# Designing a minibinder against a Polyangiaceae RNA 2',3'-cyclic phosphodiesterase

Target, RNA 2',3'-cyclic phosphodiesterase (possibly a single domain of it): MRVFVAVEPGADQLRKINSFVEKLTPKAPSAKWVDPAGLHVSLAFLGDIAEERLPLVIAAAESASALHRPLTLRLGKGGVFGAGRRPRVLWLEVTGDVDELGAVRRDLEQALAMSTGYVPEMERFEPHLTLARSRDPRGDTALETCAQMLADEDFGEVRVAELVVYQSELTPKGARYTVMARAPLTALLQV

Starting binder: MKTREEEIAIERIMNRLQYWFDPDDFGSFPSNAEIRQILQAMDSSELEKLAKMDADELFDWFLKQ

Structure prediction before any mutation:
């Protein structure tokens, strides 16, 4: 089973983003658009794992989430991975408590390494919310047009109170995400 | 035959690519399995070079394979 750990935007942010995305899809008709219900900010991708290892992934997510308080993120302007060359991924910028999100990701990766042998990527955390990917591995220049339409957008604050463990399945209609567990951010700072 | 250090480099390269996009989603791009086979055939010097690349540079490199 294909598994990853992420955080979700709130229902209000999902609605605003998806309303705007409806204006974008005609501009990039060849792109692979992320299912509106599956929008997320990825922290770790484990790939294909044996099903019996899923409890270890859930326990690692819970171990990491217990160390951190809820976060406030902000979903901002659009950007493109591969801009000016081979535009491959259209995304929304994530700002706000990104240093704290980076700390959550580091603790998550360490817990996954201890329990599953996951190899941490300890550098260059660039949190983003993917809207679309090019179908052509050489890029899709229409994604740059979509990013320009998003250049001044601000979708507001997202309260992140939990990590989400997802299963990803490739279907003929695209990737489908199933929630396997939710791990609350439960650390409280004492005054 | 891969050392522990070479295995770690391979997994980091795989994770760096997959953080941005899934190679299996592209029909004309090497699959995750094919990328892993390519990396398994590389020596330590070659793996070290790839391990310093960002995801965009890695994707460009694999397009040429």
């Amino acid at each position: 089973m294909r598994v990853f750990v992420a955080v979700e935007p709130g229902a209000d942010q999902l609605r605003k983003i998806n309303s705007f995305v409806e204006k974008l899809t005609p501009k990039a008709p060849s792109a692979k658009w992320v299912d509106p219900a599956g929008l997320h900010v990825s922290l770790a991708f484990l790939g294909d794992i044996a099903e019996e290892r899923l409890p270890l992934v859930i326990a690692a997510a819970e171990s990491a989430s217990a160390l951190h308080r809820p976060l406030t993120l902000r979903l901002g302007k659009g950007g493109v991975f591969g801009a000016g060359r081979r535009p491959r991924v259209l995304w929304l910028e994530v700002t706000g408590d990104v240093d704290e999100l980076g700390a959550v990701r580091r603790d998550l990766e360490q817990a996954l390494a201890m329990s599953t042998g996951y190899v941490p990527e300890m550098e260059r955390f660039e949190p983003h919310l993917t809207l679309a990917r090019s179908r052509d591995p050489r890029g899709d220049t229409a994604l740059e047009t979509c990013a320009q339409m998003l250049a001044d957008e601000d979708f507001g604050e997202v309260r992140v109170a939990e990590l989400v463990v997802y299963q990803s399945e490739l279907t003929p209609k695209g990737a489908r995400y199933t929630v396997m567990a939710r791990a609350p951010l439960t650390a409280l700072l004492q005054v | 035959m891969k050392t522990r250090e070479e295995e770690i480099a391979i997994e980091r390269i795989m994770n760096r690519l997959q953080y941005w996009f899934d190679p299996d989603d592209f029909g004309s791009f090497p699959s995750n399995a094919e990328i892993r086979q390519i990396l398994q055939a590389m020596d330590s010097s070659e793996l070290e070079k790839l391990a310093k690349m960002d995801a965009d540079e890695l994707f460009d490199w694999f397009l040429k394979q």

Every effect described here rests on a model's assessment of a predicted interface, so structures and outcomes alike are computed rather than measured.

## 1. D to E at position 56

Changing D to E at position 56, in the binder's fourth helix, is predicted to be neutral. The aspartate lies against target F81 and forms salt bridges with R85 and R88. Glutamate keeps F81 and R85, gives up R88 and adds contact with G82, apparently an even exchange. The parent sequence stays as it is.

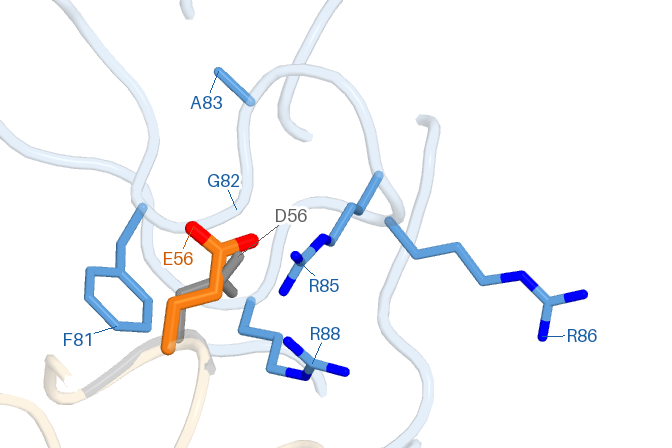
D to E at position 56 near target F81, G82, R85 and R88, with the old side chain gray, the new one orange and target residues blue. These views use one predicted model apiece and draw its polar contacts as dashes; the text follows the consensus of the predictions, so the two can differ.

## 2. D to Q at position 54, A to G at position 55

This mutant underperforms in silico and is dropped. Binder D54, in a loop, only grazes target R124, and glutamine makes no lasting contact. A55, in helix 4, rests against target F81, which glycine hardly reaches. Losing that methyl group could cost both packing and helix stability, though the two changes cannot be separated.

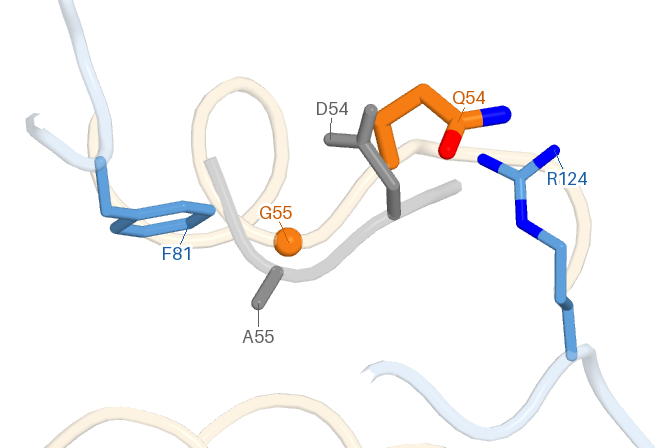
D to Q at position 54 and A to G at position 55, with target F81 and R124.

## 3. D to G at position 25

D to G at position 25 is predicted to be strongly deleterious, so the parent sequence is kept. This binder loop residue holds target K32 through a salt bridge and a backbone hydrogen bond. With glycine, the model cannot place the binder reliably. Removing the polar side chain and loosening the backbone may both contribute.

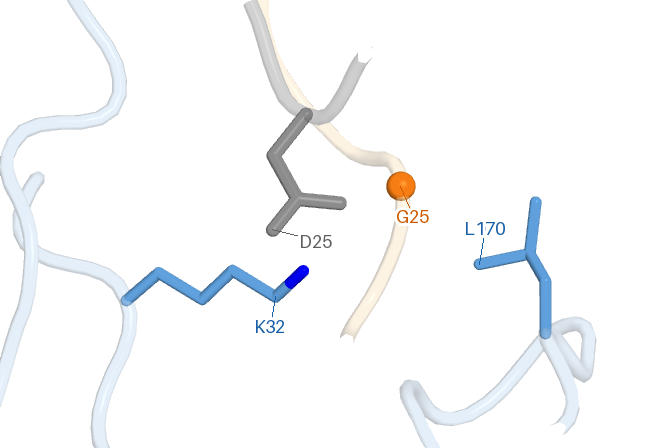
D to G at position 25, with target K32 and L170.

## 4. D to L at position 25, D to Y at position 60

With these two changes the binder is much less likely to bind, by the model, and neither is kept. Leucine offers target K32 no polar group, while tyrosine removes the helix 4 charge that pairs with target R85, R86 and R88. The mutant's position on the target is uncertain, and either loss could be responsible.

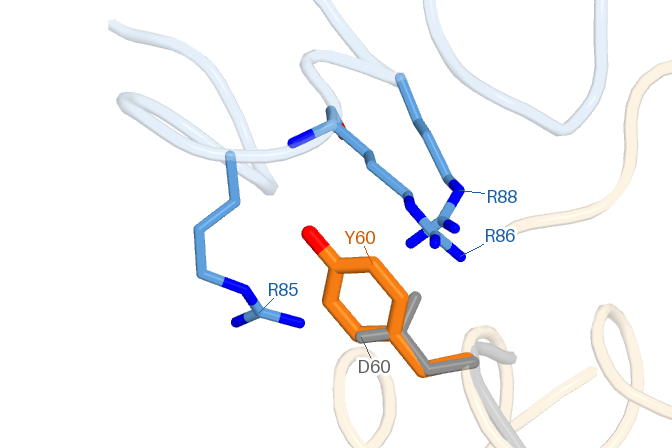
D to Y at position 60, laid onto the parent's pose, with target R85, R86 and R88.

## 5. W to Q at position 20, F to W at position 59

The pair is predicted to be deleterious and is discarded. In the parent sequence, W20 of helix 1 sits against target F81, E126 and H128, and F59 of helix 4 against target R88 and P137. No dependable arrangement emerges for the mutant, so lost aromatic surface at 20 and crowding at 59 are only possible explanations.

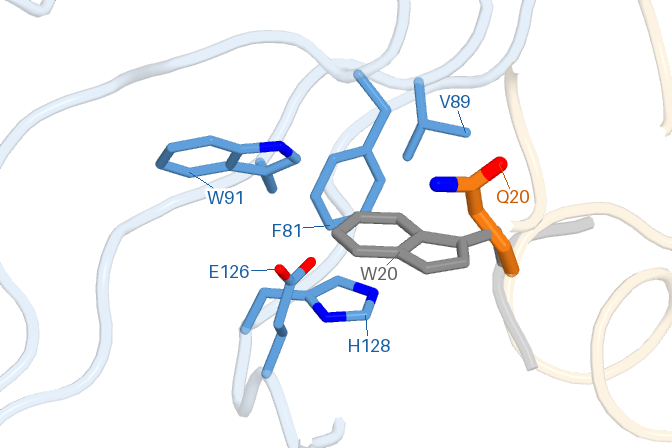
W to Q at position 20, with target F81, E126 and H128.

## 6. F to L at position 21, L to I at position 63

This mutant underperforms badly in silico, leaving the parent sequence in place. Binder F21, in helix 1, covers target F81 and V89, while L63, in helix 4, meets target R86 and P137. The mutant cannot be positioned with confidence. Both replacements are hydrophobic, so shape probably matters at one or both sites.

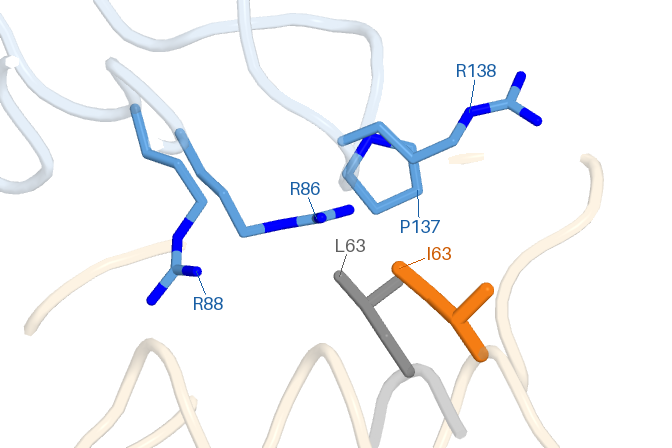
L to I at position 63, with target R86, R88, P137 and R138.

## 7. Y to M at position 19, W to Y at position 20

By the model, these helix 1 changes make binding less likely, and the mutant is set aside. Binder Y19 lies against target F125, E126 and H128 and hydrogen-bonds to the E126 backbone. Methionine, which lacks the hydroxyl, contacts S42, L43 and F45 instead.

Binder Y20 retains target F81 and H128 but loses tryptophan's contact with E126 and its backbone bond to R133. Binder A55 also leaves target F81. Both changed residues have let go of target E126, which may explain the decline.

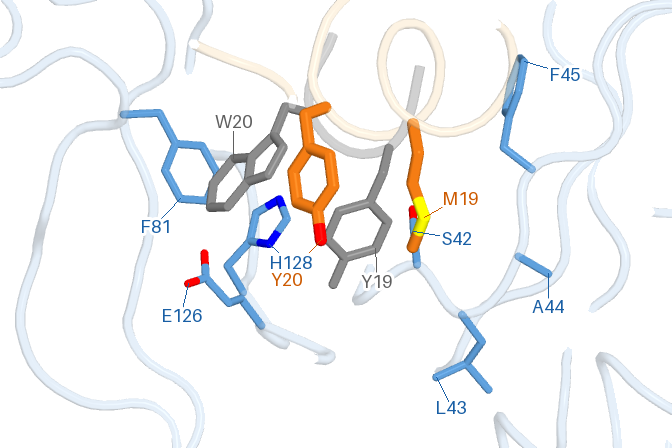
Y to M at position 19 and W to Y at position 20, with target S42, F45, F81, E126 and H128.

## 8. D to Q at position 25

D to Q at position 25 outperforms the parent sequence in silico and takes its place. The salt bridge to target K32 disappears, but the backbone bond survives, and the longer amide hydrogen-bonds to target R133 and Y177 while lying against R133.

Elsewhere, binder F21 gains a backbone bond to target R133 and binder R16 draws closer to target E121 and E123. Binder F26 loses target R135 and D136, and binder D56 loses its bridge to R85. Read alongside glycine and leucine, this suggests that position 25 needs a polar side chain but can do without charge.

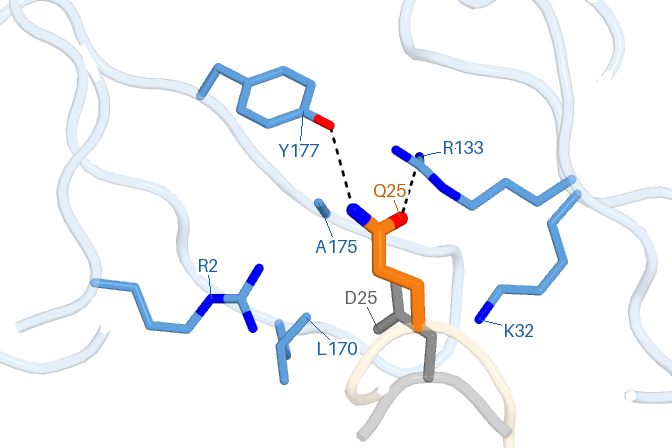
D to Q at position 25, with target K32, R133 and Y177.

## 9. G to E at position 27

G to E at position 27 is predicted to be beneficial, and this mutant becomes the parent sequence. The binder's loop glycine merely brushes target R135. Glutamate lies along that arginine, forms a salt bridge with it and adds a hydrogen bond between the two backbones. Giving a nearby positive charge a partner is the likely source of the gain. Binder D60 also picks up a bridge to target R86, while binder F26 slips off P137.

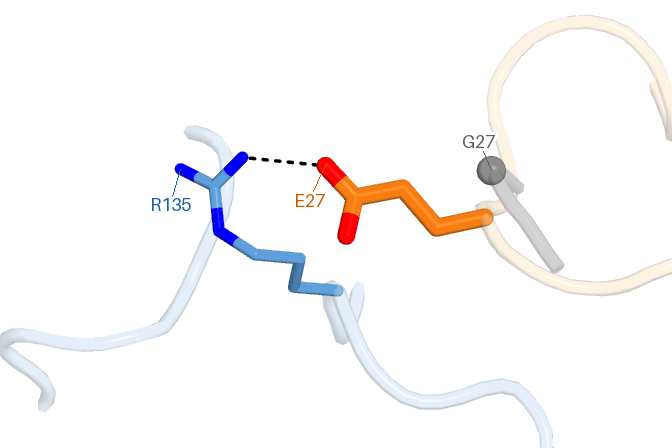
G to E at position 27, with target R135.

## 10. N to E at position 15, E to Y at position 27

The model finds this mutant far less likely to bind, and it is not carried forward. Binder N15, in helix 1, touches target Y118 and hydrogen-bonds to the V119 backbone. Glutamate cannot donate a hydrogen bond as that amide can, and tyrosine at 27 cannot form the salt bridge to target R135. Without a trustworthy model of the complex, the cost cannot be divided between them.

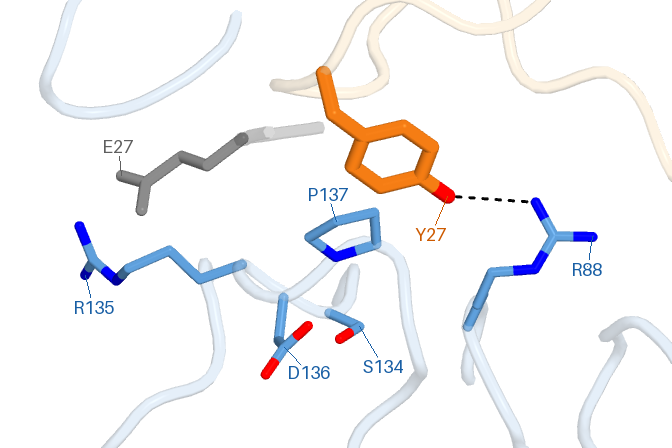
E to Y at position 27, with target R135 and its neighbors S134 and D136.

## 11. F to Y at position 21

Here F to Y at position 21 is predicted to be neutral, and phenylalanine stays. Either ring fits against target F81, R88 and V89. Tyrosine adds a hydrogen bond to the target's G82 backbone, but its own backbone bond to R133 is lost, as is the bridge from binder D60 to target R86. The site seems to tolerate a hydroxyl without rewarding it.

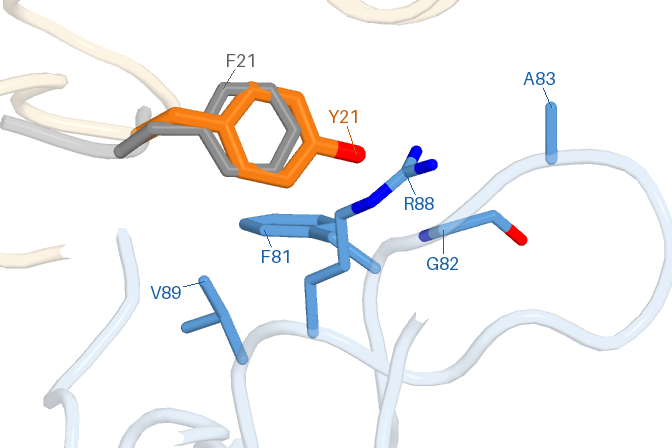
F to Y at position 21, with target F81, G82, R88 and V89.

## 12. R to F at position 16

R to F at position 16 underperforms in silico, so arginine remains. From the binder's first helix it forms salt bridges with target E121 and E123, whereas phenylalanine only leans on R124. Binder W20 also loses target H128. New contacts from binder F26 to target P137 and from binder D56 to the G82 backbone do not compensate, suggesting that this acidic loop prefers a positive partner.

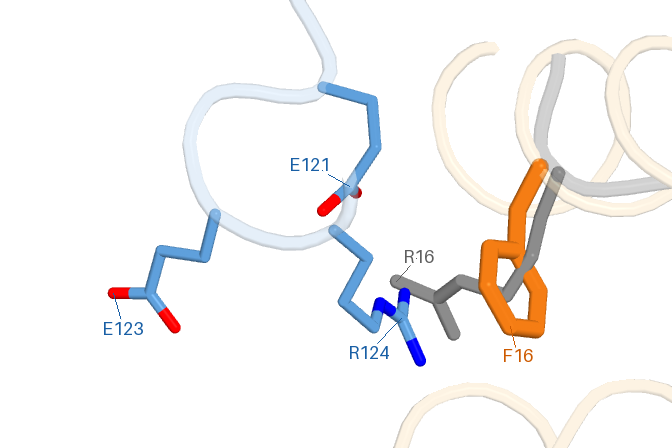
R to F at position 16, with target E121, E123 and R124.

## 13. W to Y at position 20, S to G at position 28

Together these changes are predicted to be beneficial, giving a new parent sequence. Binder Y20 keeps target F81 and E126, gives up H128 and adds a hydrogen bond to E126. At loop position 28, serine and glycine alike only skim target P137. Binder F26 regains target P137 and binder D56 bonds to the G82 backbone, while binder R16 no longer lies against E123.

Unlike in mutant 7, Y20 now has Y19 beside it and engages target E126. That bond may help, but so may a more flexible loop, and neither change is tested alone.

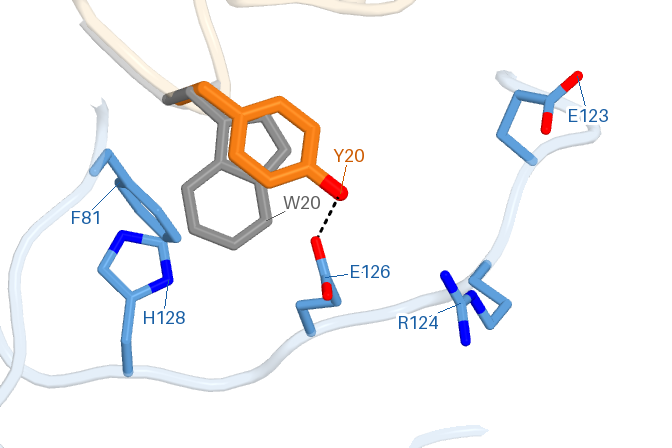
W to Y at position 20, with target F81, E126 and H128.

## 14. F to W at position 26, E to K at position 48

This mutant performs about as well as the parent sequence in silico and is not adopted. In the binder loop, tryptophan keeps phenylalanine's contacts with target R88, R133 and P137, reaches V89 and hydrogen-bonds to S134. However, binder F21 and Q25 lose their bonds to target R133. Position 48, in helix 3, has no persistent contact with either charge.

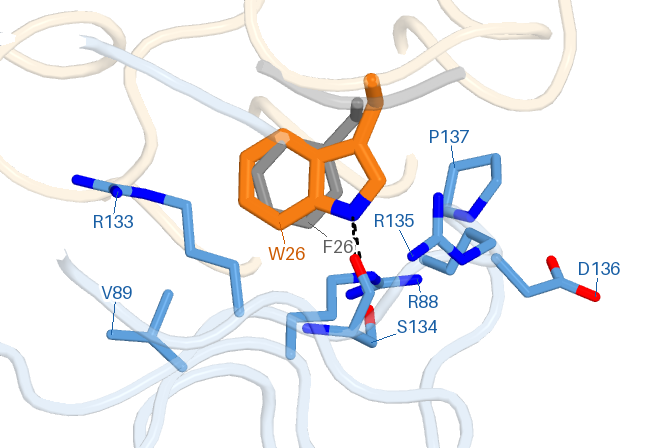
F to W at position 26, with target R88, V89, R133, S134 and P137.

## 15. F to W at position 26

On its own, F to W at position 26 is also predicted to be neutral, and the parent sequence stands. The larger ring again adds target V89 and S134, this time with the bonds to R133 intact. The contacts do not explain why this brings no gain.

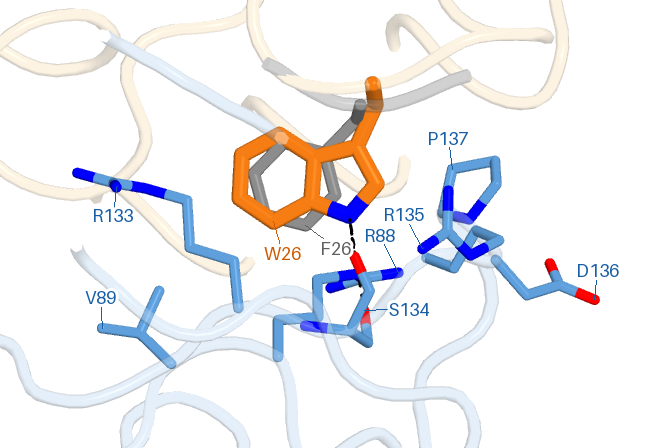
F to W at position 26, with target V89, R133, S134 and P137.

## 16. M to L at position 14, A to D at position 51

By the model, this mutant is about as likely to bind as the parent sequence, which is retained. Neither binder position, 14 in helix 1 or 51 in helix 3, makes lasting contact with the target before or after, consistent with the lack of effect.

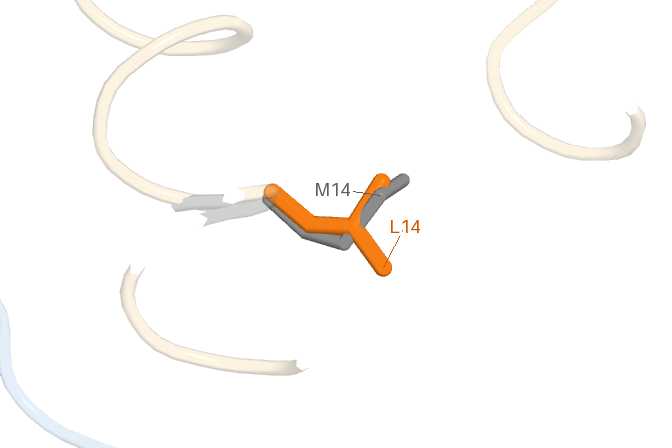
M to L at position 14, with no target residue close enough to draw.

## 17. A to D at position 51

A to D at position 51 alone is predicted to be neutral and is not kept. Like the alanine, the binder's new aspartate stays clear of the target, so its charge has no partner there.

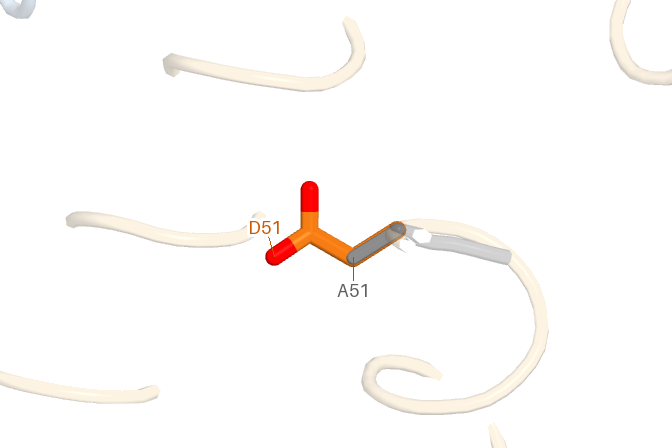
A to D at position 51, with no target residue close enough to draw.

## What this target wants from a binder

The best design overall is mutant 13: MKTREEEIAIERIMNRLQYYFDPDQFEGFPSNAEIRQILQAMDSSELEKLAKMDADELFDWFLKQ

It carries W to Y at position 20, D to Q at position 25, G to E at position 27 and S to G at position 28. It far outperforms the starting binder in silico, and its interface is predicted with confidence.

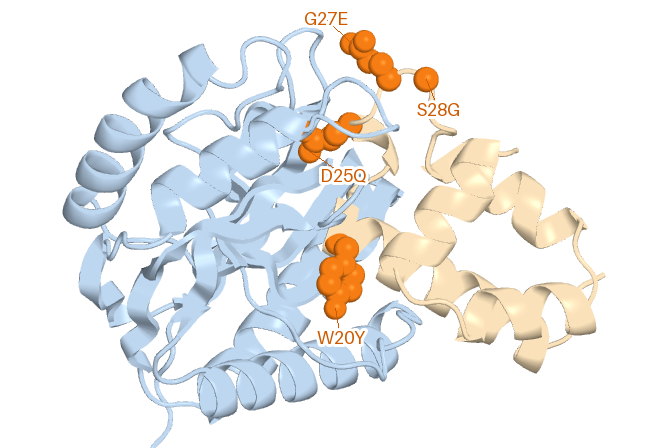
The final complex, with the target pale blue, the binder pale orange and the side chains that differ from the start as orange spheres.

In helix 1, the predictions favor a run of aromatics. Binder Y19 and Y20 engage target E126, and F or Y at 21 covers target F81, R88 and V89. They also favor a positive residue at 16 facing target E121. Binder N15 bonds to the target's V119 backbone, though it is never changed alone.

In the following loop, they favor polar and acidic partners for the target's basic residues: glutamine at 25 for K32 and R133, and glutamate at 27 for R135. Binder D22 and D24 pair with target R2 but are untested. Either F or W suits position 26, against target R88, R133 and P137.

In helix 4, the favored design keeps an acid at 56, D60 against target R86 and R88, and hydrophobic F59 and L63 against target P137. Support for the last three comes only from their contacts and from paired changes.

The predictions argue against glycine at 25 and phenylalanine at 16. Less certainly, they disfavor giving up the aromatics at 19 to 21, the methyl at 55, the amide at 15 or the acids at 27 and 60. The changes tried away from the interface, at 14, 48 and 51, offer no predicted gain.